Ranking minibinder variants against a bacterial ribosomal subunit interface protein

The target is a bacterial ribosomal subunit interface protein: MKLAFWFDRVSTEGDIKRKIAKKLAGLDKYLKHVSSDLREGWVKLSKGERWGYKVKVDLKIPGKDVVAEGRDENLLTAVDQVMNKLQQGLKKKIGKEKAKRR

The starting minibinder: PSAREIYDRKRNEAMSKMYQVALEHPEELDKKDDEQTLEAAREYGLSDEQVDLIRTVFEQSPGMRRWIVKNAKEDKGGPRGFEFIDVNQ

All structures and binding outcomes here are computed predictions about the interface, with no experiments behind them.

What happens when the binder receives E74→L and V87→N together?

Result: The pair is predicted to be neutral. Helix position 74 gives up its salt bridge to target K44. Strand position 87 stops touching target L3 but keeps its backbone bond to target M1 and adds a hydrogen bond to the backbone of target A21. Losses and gains may cancel, and the starting design remains the current lead.

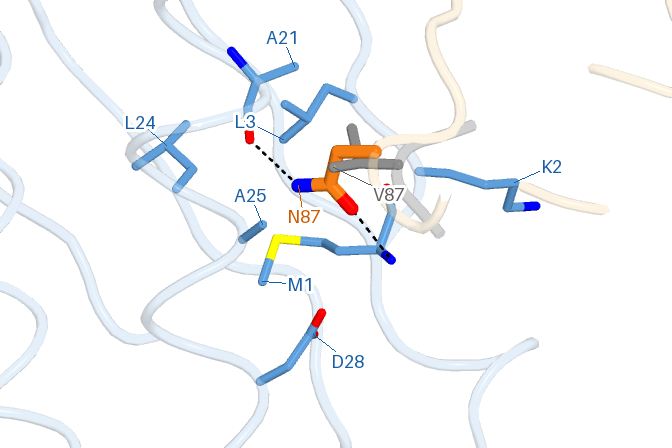
V87→N near target M1, L3, A21 and A25, with the old side chain gray, the new one orange and target residues blue. Each close-up shows one of several predicted models, with close polar atoms joined by dashes; some don't hold up in repeat predictions, and the text doesn't count them.

How does W67→Y, a smaller aromatic on the same binder helix, fare?

Result: Predicted binding is about the same, and the edit is not kept. Tryptophan covers target A4, W6, W42 and V43, while tyrosine reaches only the two tryptophans. Those aromatic contacts may suffice, perhaps helped by binder M64 now meeting target W6.

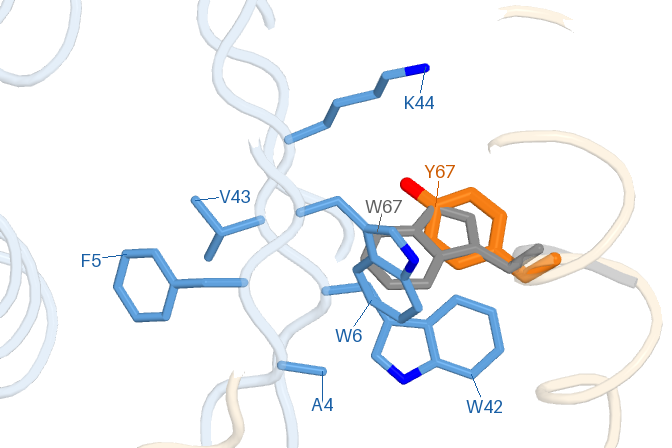
W67→Y beside target A4, W6, W42 and V43.

What does N71→I, one turn along that helix, do?

Result: This variant is a poorer predicted binder. Isoleucine still rests against target W6 and K44, but its hydrocarbon side chain cannot reproduce asparagine's hydrogen bond to the lysine. That loss is a likely cause, though binder W67 also slips off target V43.

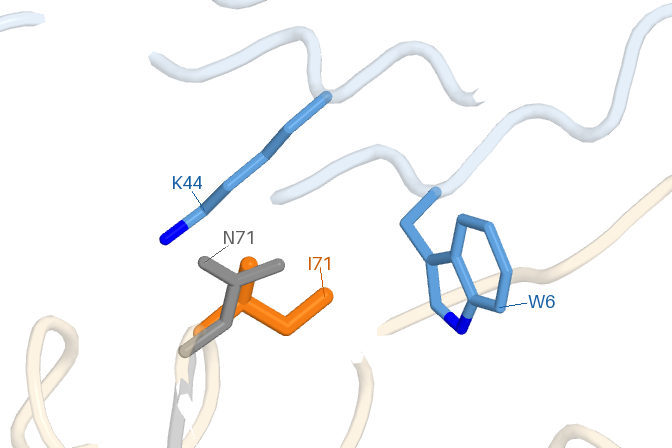
N71→I near target W6 and K44, with the old binder overlaid on the new pose.

What about R80→Q in the binder's strand?

Result: The variant is predicted to bind more tightly and becomes the current lead. Despite their opposite charges, arginine only leans against target D8, without a salt bridge. Glutamine hydrogen-bonds to that aspartate and also touches target F7, so the shorter amide appears to fit better.

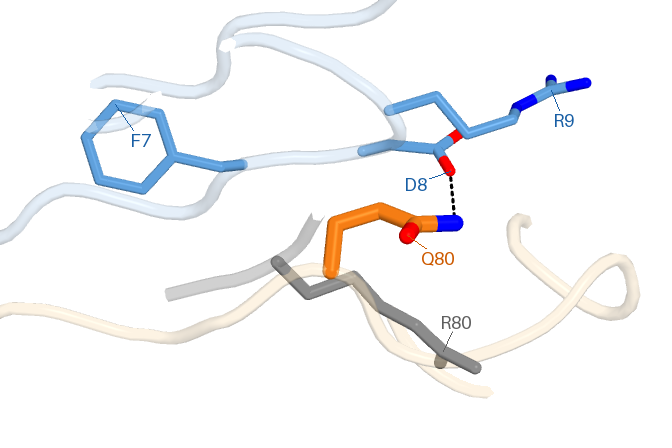
R80→Q beside target F7, D8 and R9.

How does the current lead respond to G63→M with F82→Y?

Result: The pair is predicted to be strongly deleterious, and no reliable bound structure emerges. In the current lead, loop residue G63 grazes target W42 and strand residue F82 sits against target A4. Added bulk at either site could be responsible, but the two effects cannot be separated.

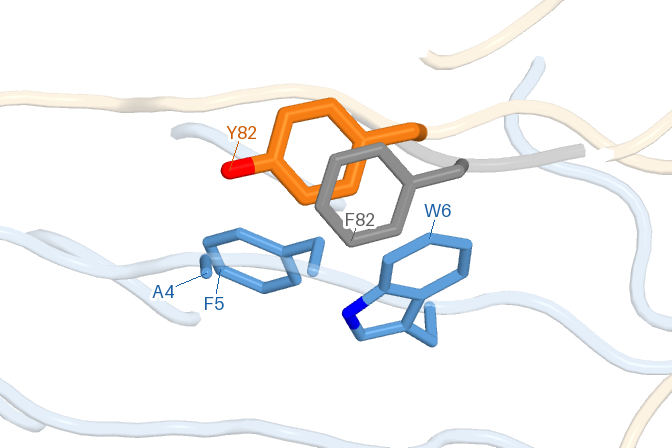
F82→Y near target A4, F5 and W6.

Does trimming a strand side chain with I85→V matter?

Result: The edit is computed to be neutral and is set aside. Valine keeps the backbone bond to target L3 and the packing against target F5, but no longer reaches target K17. That last contact seems dispensable.

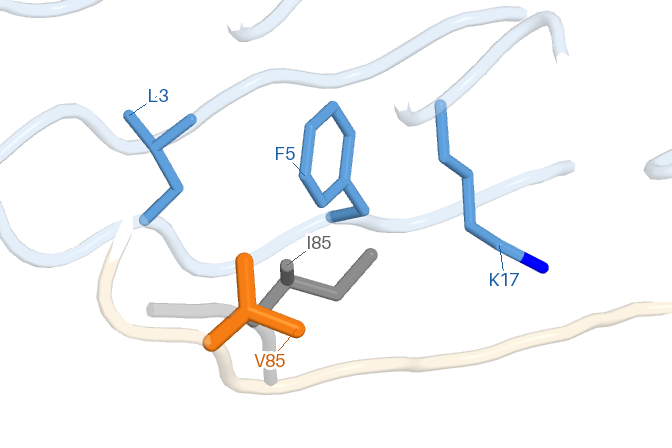
I85→V beside target L3, F5 and K17.

What comes of combining N71→S and F84→W?

Result: The variant is predicted to bind more weakly. Serine loses touch with target W6, and its hydrogen bond to target K44 now involves backbone. In the strand, tryptophan keeps phenylalanine's contacts with target K2 and A4 and adds target E40, while binder W67 leaves target A4. Either edit could carry the cost.

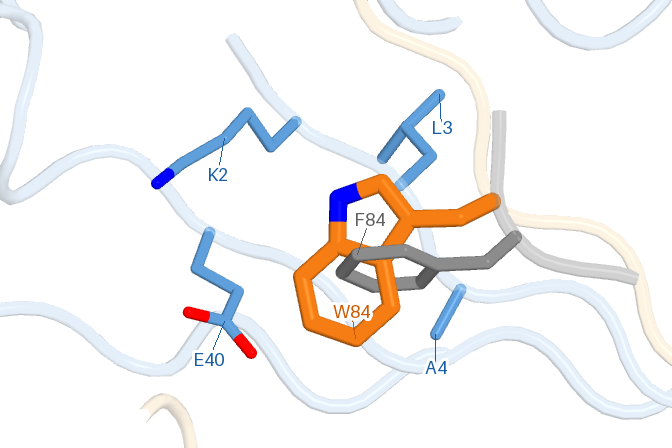
F84→W near target K2, A4 and E40.

What is the effect of D75→S, in the loop between the binder's helix and strand?

Result: This is a better predicted binder, and it becomes the current lead. Aspartate has a hydrogen bond to target W6 and a salt bridge to target K44, but lies close to the negative target D8. Serine gives up both bonds and only brushes that aspartate, while binder Q80 gains a hydrogen bond to target W6. Relief of charge repulsion plausibly helps outweigh the losses.

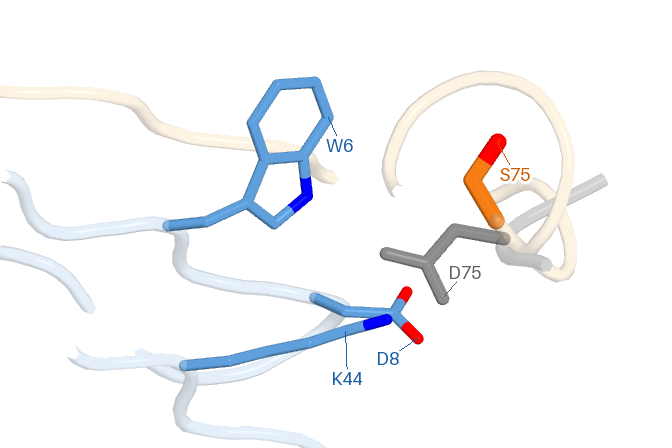
D75→S near target W6, D8 and K44.

How does F84→M compare?

Result: The edit is computed to be unfavorable. Methionine touches target K2 and A4 just as phenylalanine does, but elsewhere binder L23, M64 and N71 lose packing contacts. A rigid ring may support the surrounding interface better than a flexible chain.

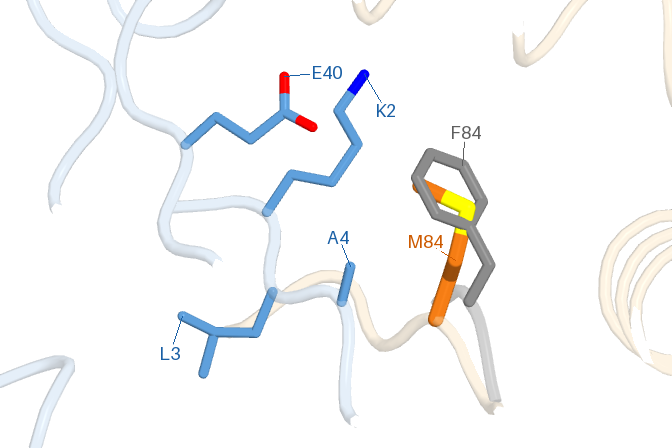
F84→M beside target K2, A4 and E40.

What if N71→S is paired with E83→F?

Result: Predicted binding is weaker. At strand position 83, a salt bridge to target K17 gives way to a ring lying against target F5, F7, T12 and K17. Serine keeps contact with target W6 but loses target K44 altogether. The missing hydrogen bond recalls N71→I, although this variant isolates neither edit.

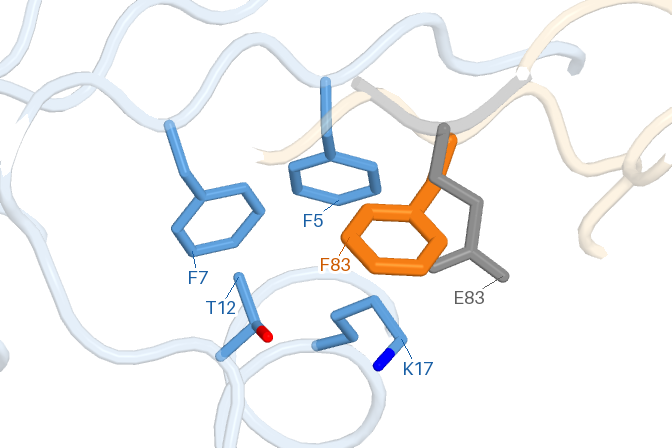
E83→F among target F5, F7, T12 and K17.

And N71→S with F84→A?

Result: This is a far poorer predicted binder, which cannot be placed on the target with confidence. Both edits shorten binder side chains, one that meets target W6 and K44 and one that meets target K2 and A4. Helix and strand may lose support at once, but there are no dependable new contacts to confirm it.

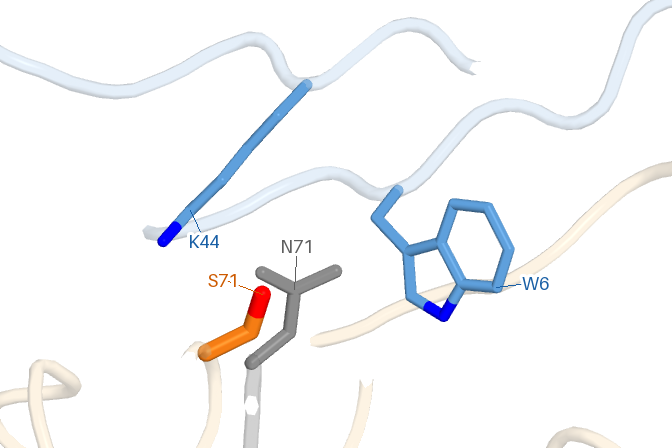
N71→S near target W6 and K44.

What does a larger side chain, N71→W, do here?

Result: The edit is computed to be strongly unfavorable. Tryptophan touches target W6 and K44 and extends to target K56, but the hydrogen bond is gone. Binder M64 and W67 also come away from target A4, suggesting that the bulky ring shifts the helix.

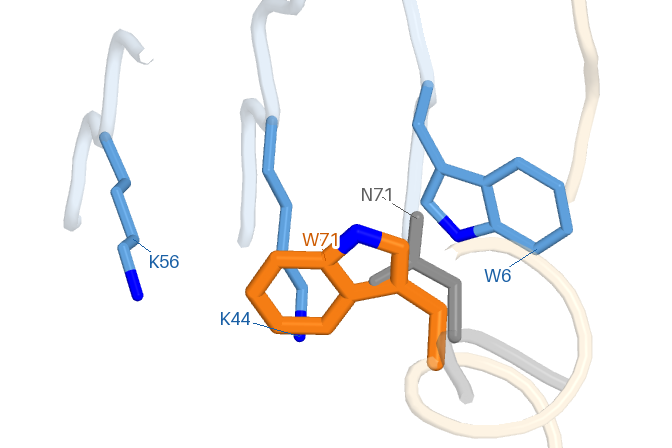
N71→W beside target W6, K44 and K56.

How do M64→V and Q89→D fare together?

Result: They are predicted to be neutral and are not carried forward. On the helix, valine keeps target W42 but loses target A4. At the binder's C-terminus, a hydrogen bond to target D28 becomes a close approach of two negative charges. Both look costly, so the contacts do not explain this outcome.

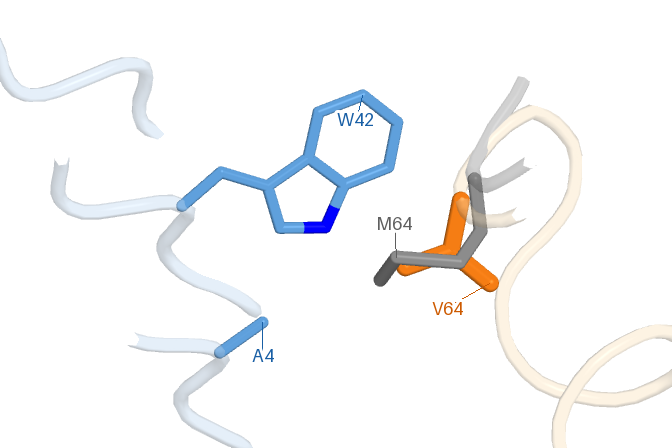
M64→V near target A4 and W42.

Does D86→V in the strand change anything?

Result: Predicted binding hardly moves, and the current lead stands. Aspartate lies against target K2 without a salt bridge, while valine only skims target M1 and K2. This side chain probably contributes little.

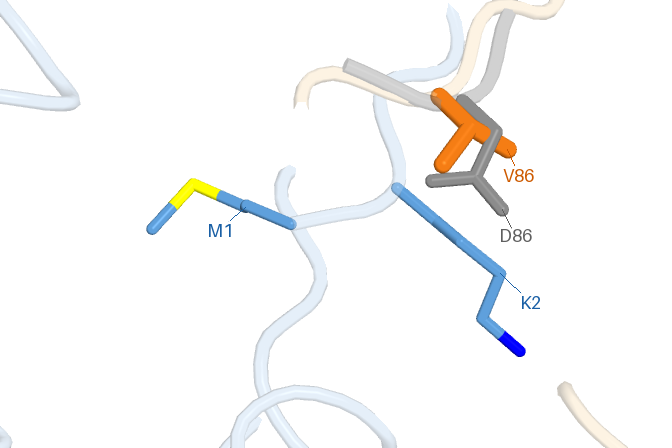
D86→V beside target M1 and K2.

What follows from the loop edit S61→D?

Result: The variant is predicted to bind far more weakly, with no trustworthy bound arrangement. Serine hydrogen-bonds to target E40. Aspartate would replace that donor with a negative charge facing another, a likely source of repulsion.

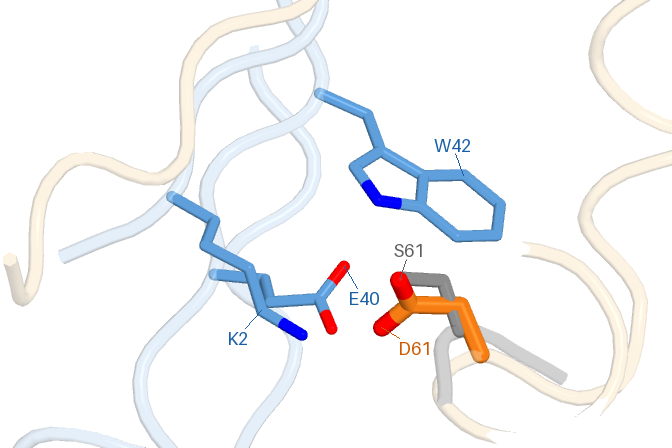
S61→D near target K2, E40 and W42, with the variant overlaid on the earlier design's pose.

What happens when G81→K adds a side chain to the strand?

Result: The edit is computed to be neutral and is not adopted. The backbone bond to target F7 persists. Lysine adds packing against target F7 and T12 but brings its positive charge near target K17, which may offset the gain.

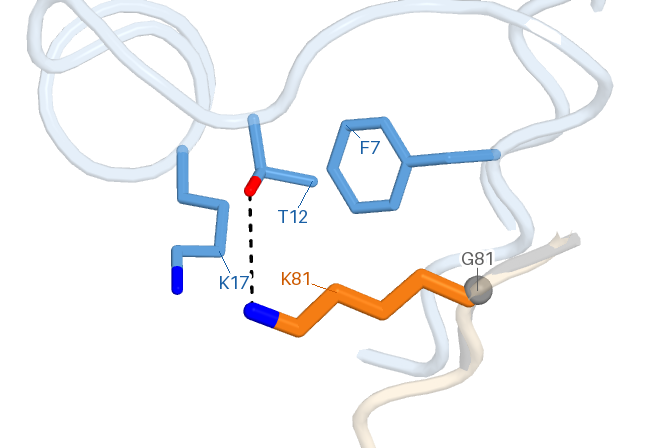
G81→K beside target F7, T12 and K17.

How does Y19→Q with E83→F compare?

Result: The pair is predicted to be beneficial and joins the current lead. On the binder's first helix, glutamine touches target W6 as tyrosine does. Position 83 keeps its backbone bond to target F5 and trades the salt bridge to target K17 for packing against that phenylalanine. The aromatic contact may help, but neither edit can take sole credit. This outcome also makes N71→S the likelier culprit in its pairing with E83→F.

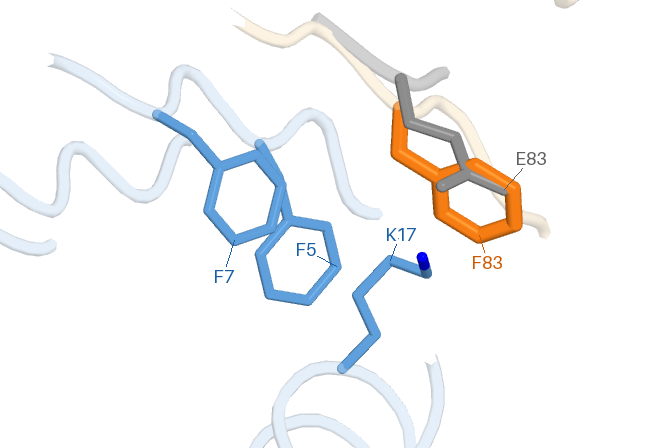
E83→F near target F5, F7 and K17.

What does P79→E, just before the binder's strand, do?

Result: Predicted binding is essentially unchanged, so proline stays. Both residues make the same backbone bond to target R9, and glutamate forms no salt bridge with it, which may explain the indifference.

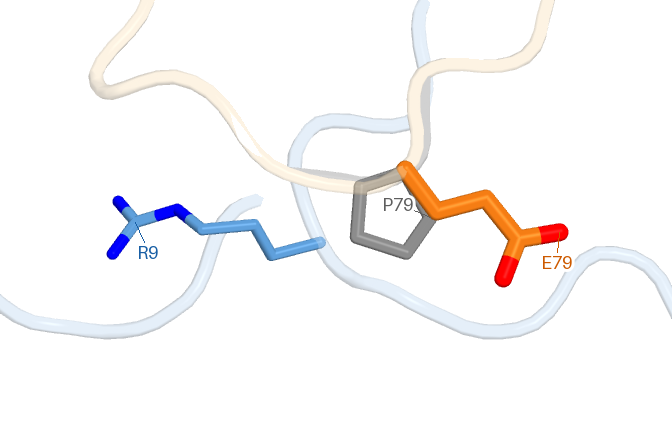
P79→E beside target R9.

The best design overall carries Y19→Q, D75→S, R80→Q and E83→F. It is a far better predicted binder than the start, with a confidently modelled interface.

Its sequence: PSAREIYDRKRNEAMSKMQQVALEHPEELDKKDDEQTLEAAREYGLSDEQVDLIRTVFEQSPGMRRWIVKNAKESKGGPQGFFFIDVNQ

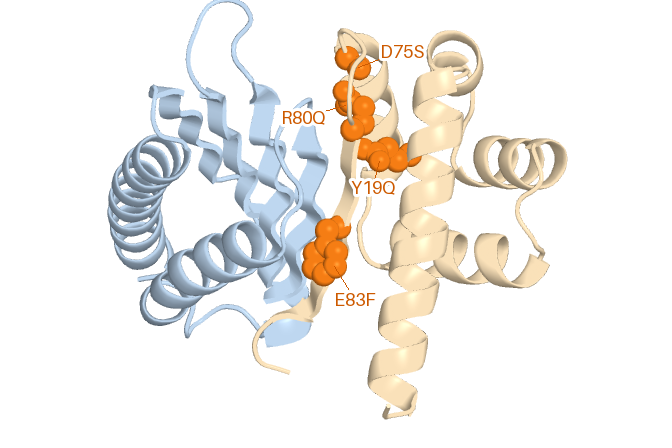
The final complex, with the target pale blue, the binder pale orange and side chains that differ from the start as orange spheres.

The predictions favor a binder that pairs a strand with the target's first strand, using backbone bonds from binder positions 79, 81, 83, 85 and 87 to target R9, F7, F5, L3 and M1. Several of these positions tolerate other side chains. The preferred strand has glutamine at 80 to bond with target D8 and phenylalanine at 84 over target K2 and A4. Phenylalanine at 83 is favored together with glutamine at 19.

Beside the strand, the predictions favor hydrophobic cover for target A4, W6 and W42, supplied by binder L23, M64, I68, F82 and an aromatic at 67. Two small polar binder residues also appear important: S61 for its hydrogen bond to target E40, and N71 for its bond to target K44. The changes to avoid are negative charge at binder 61 or 75, replacement of N71 or F84, and the combination of G63→M with F82→Y.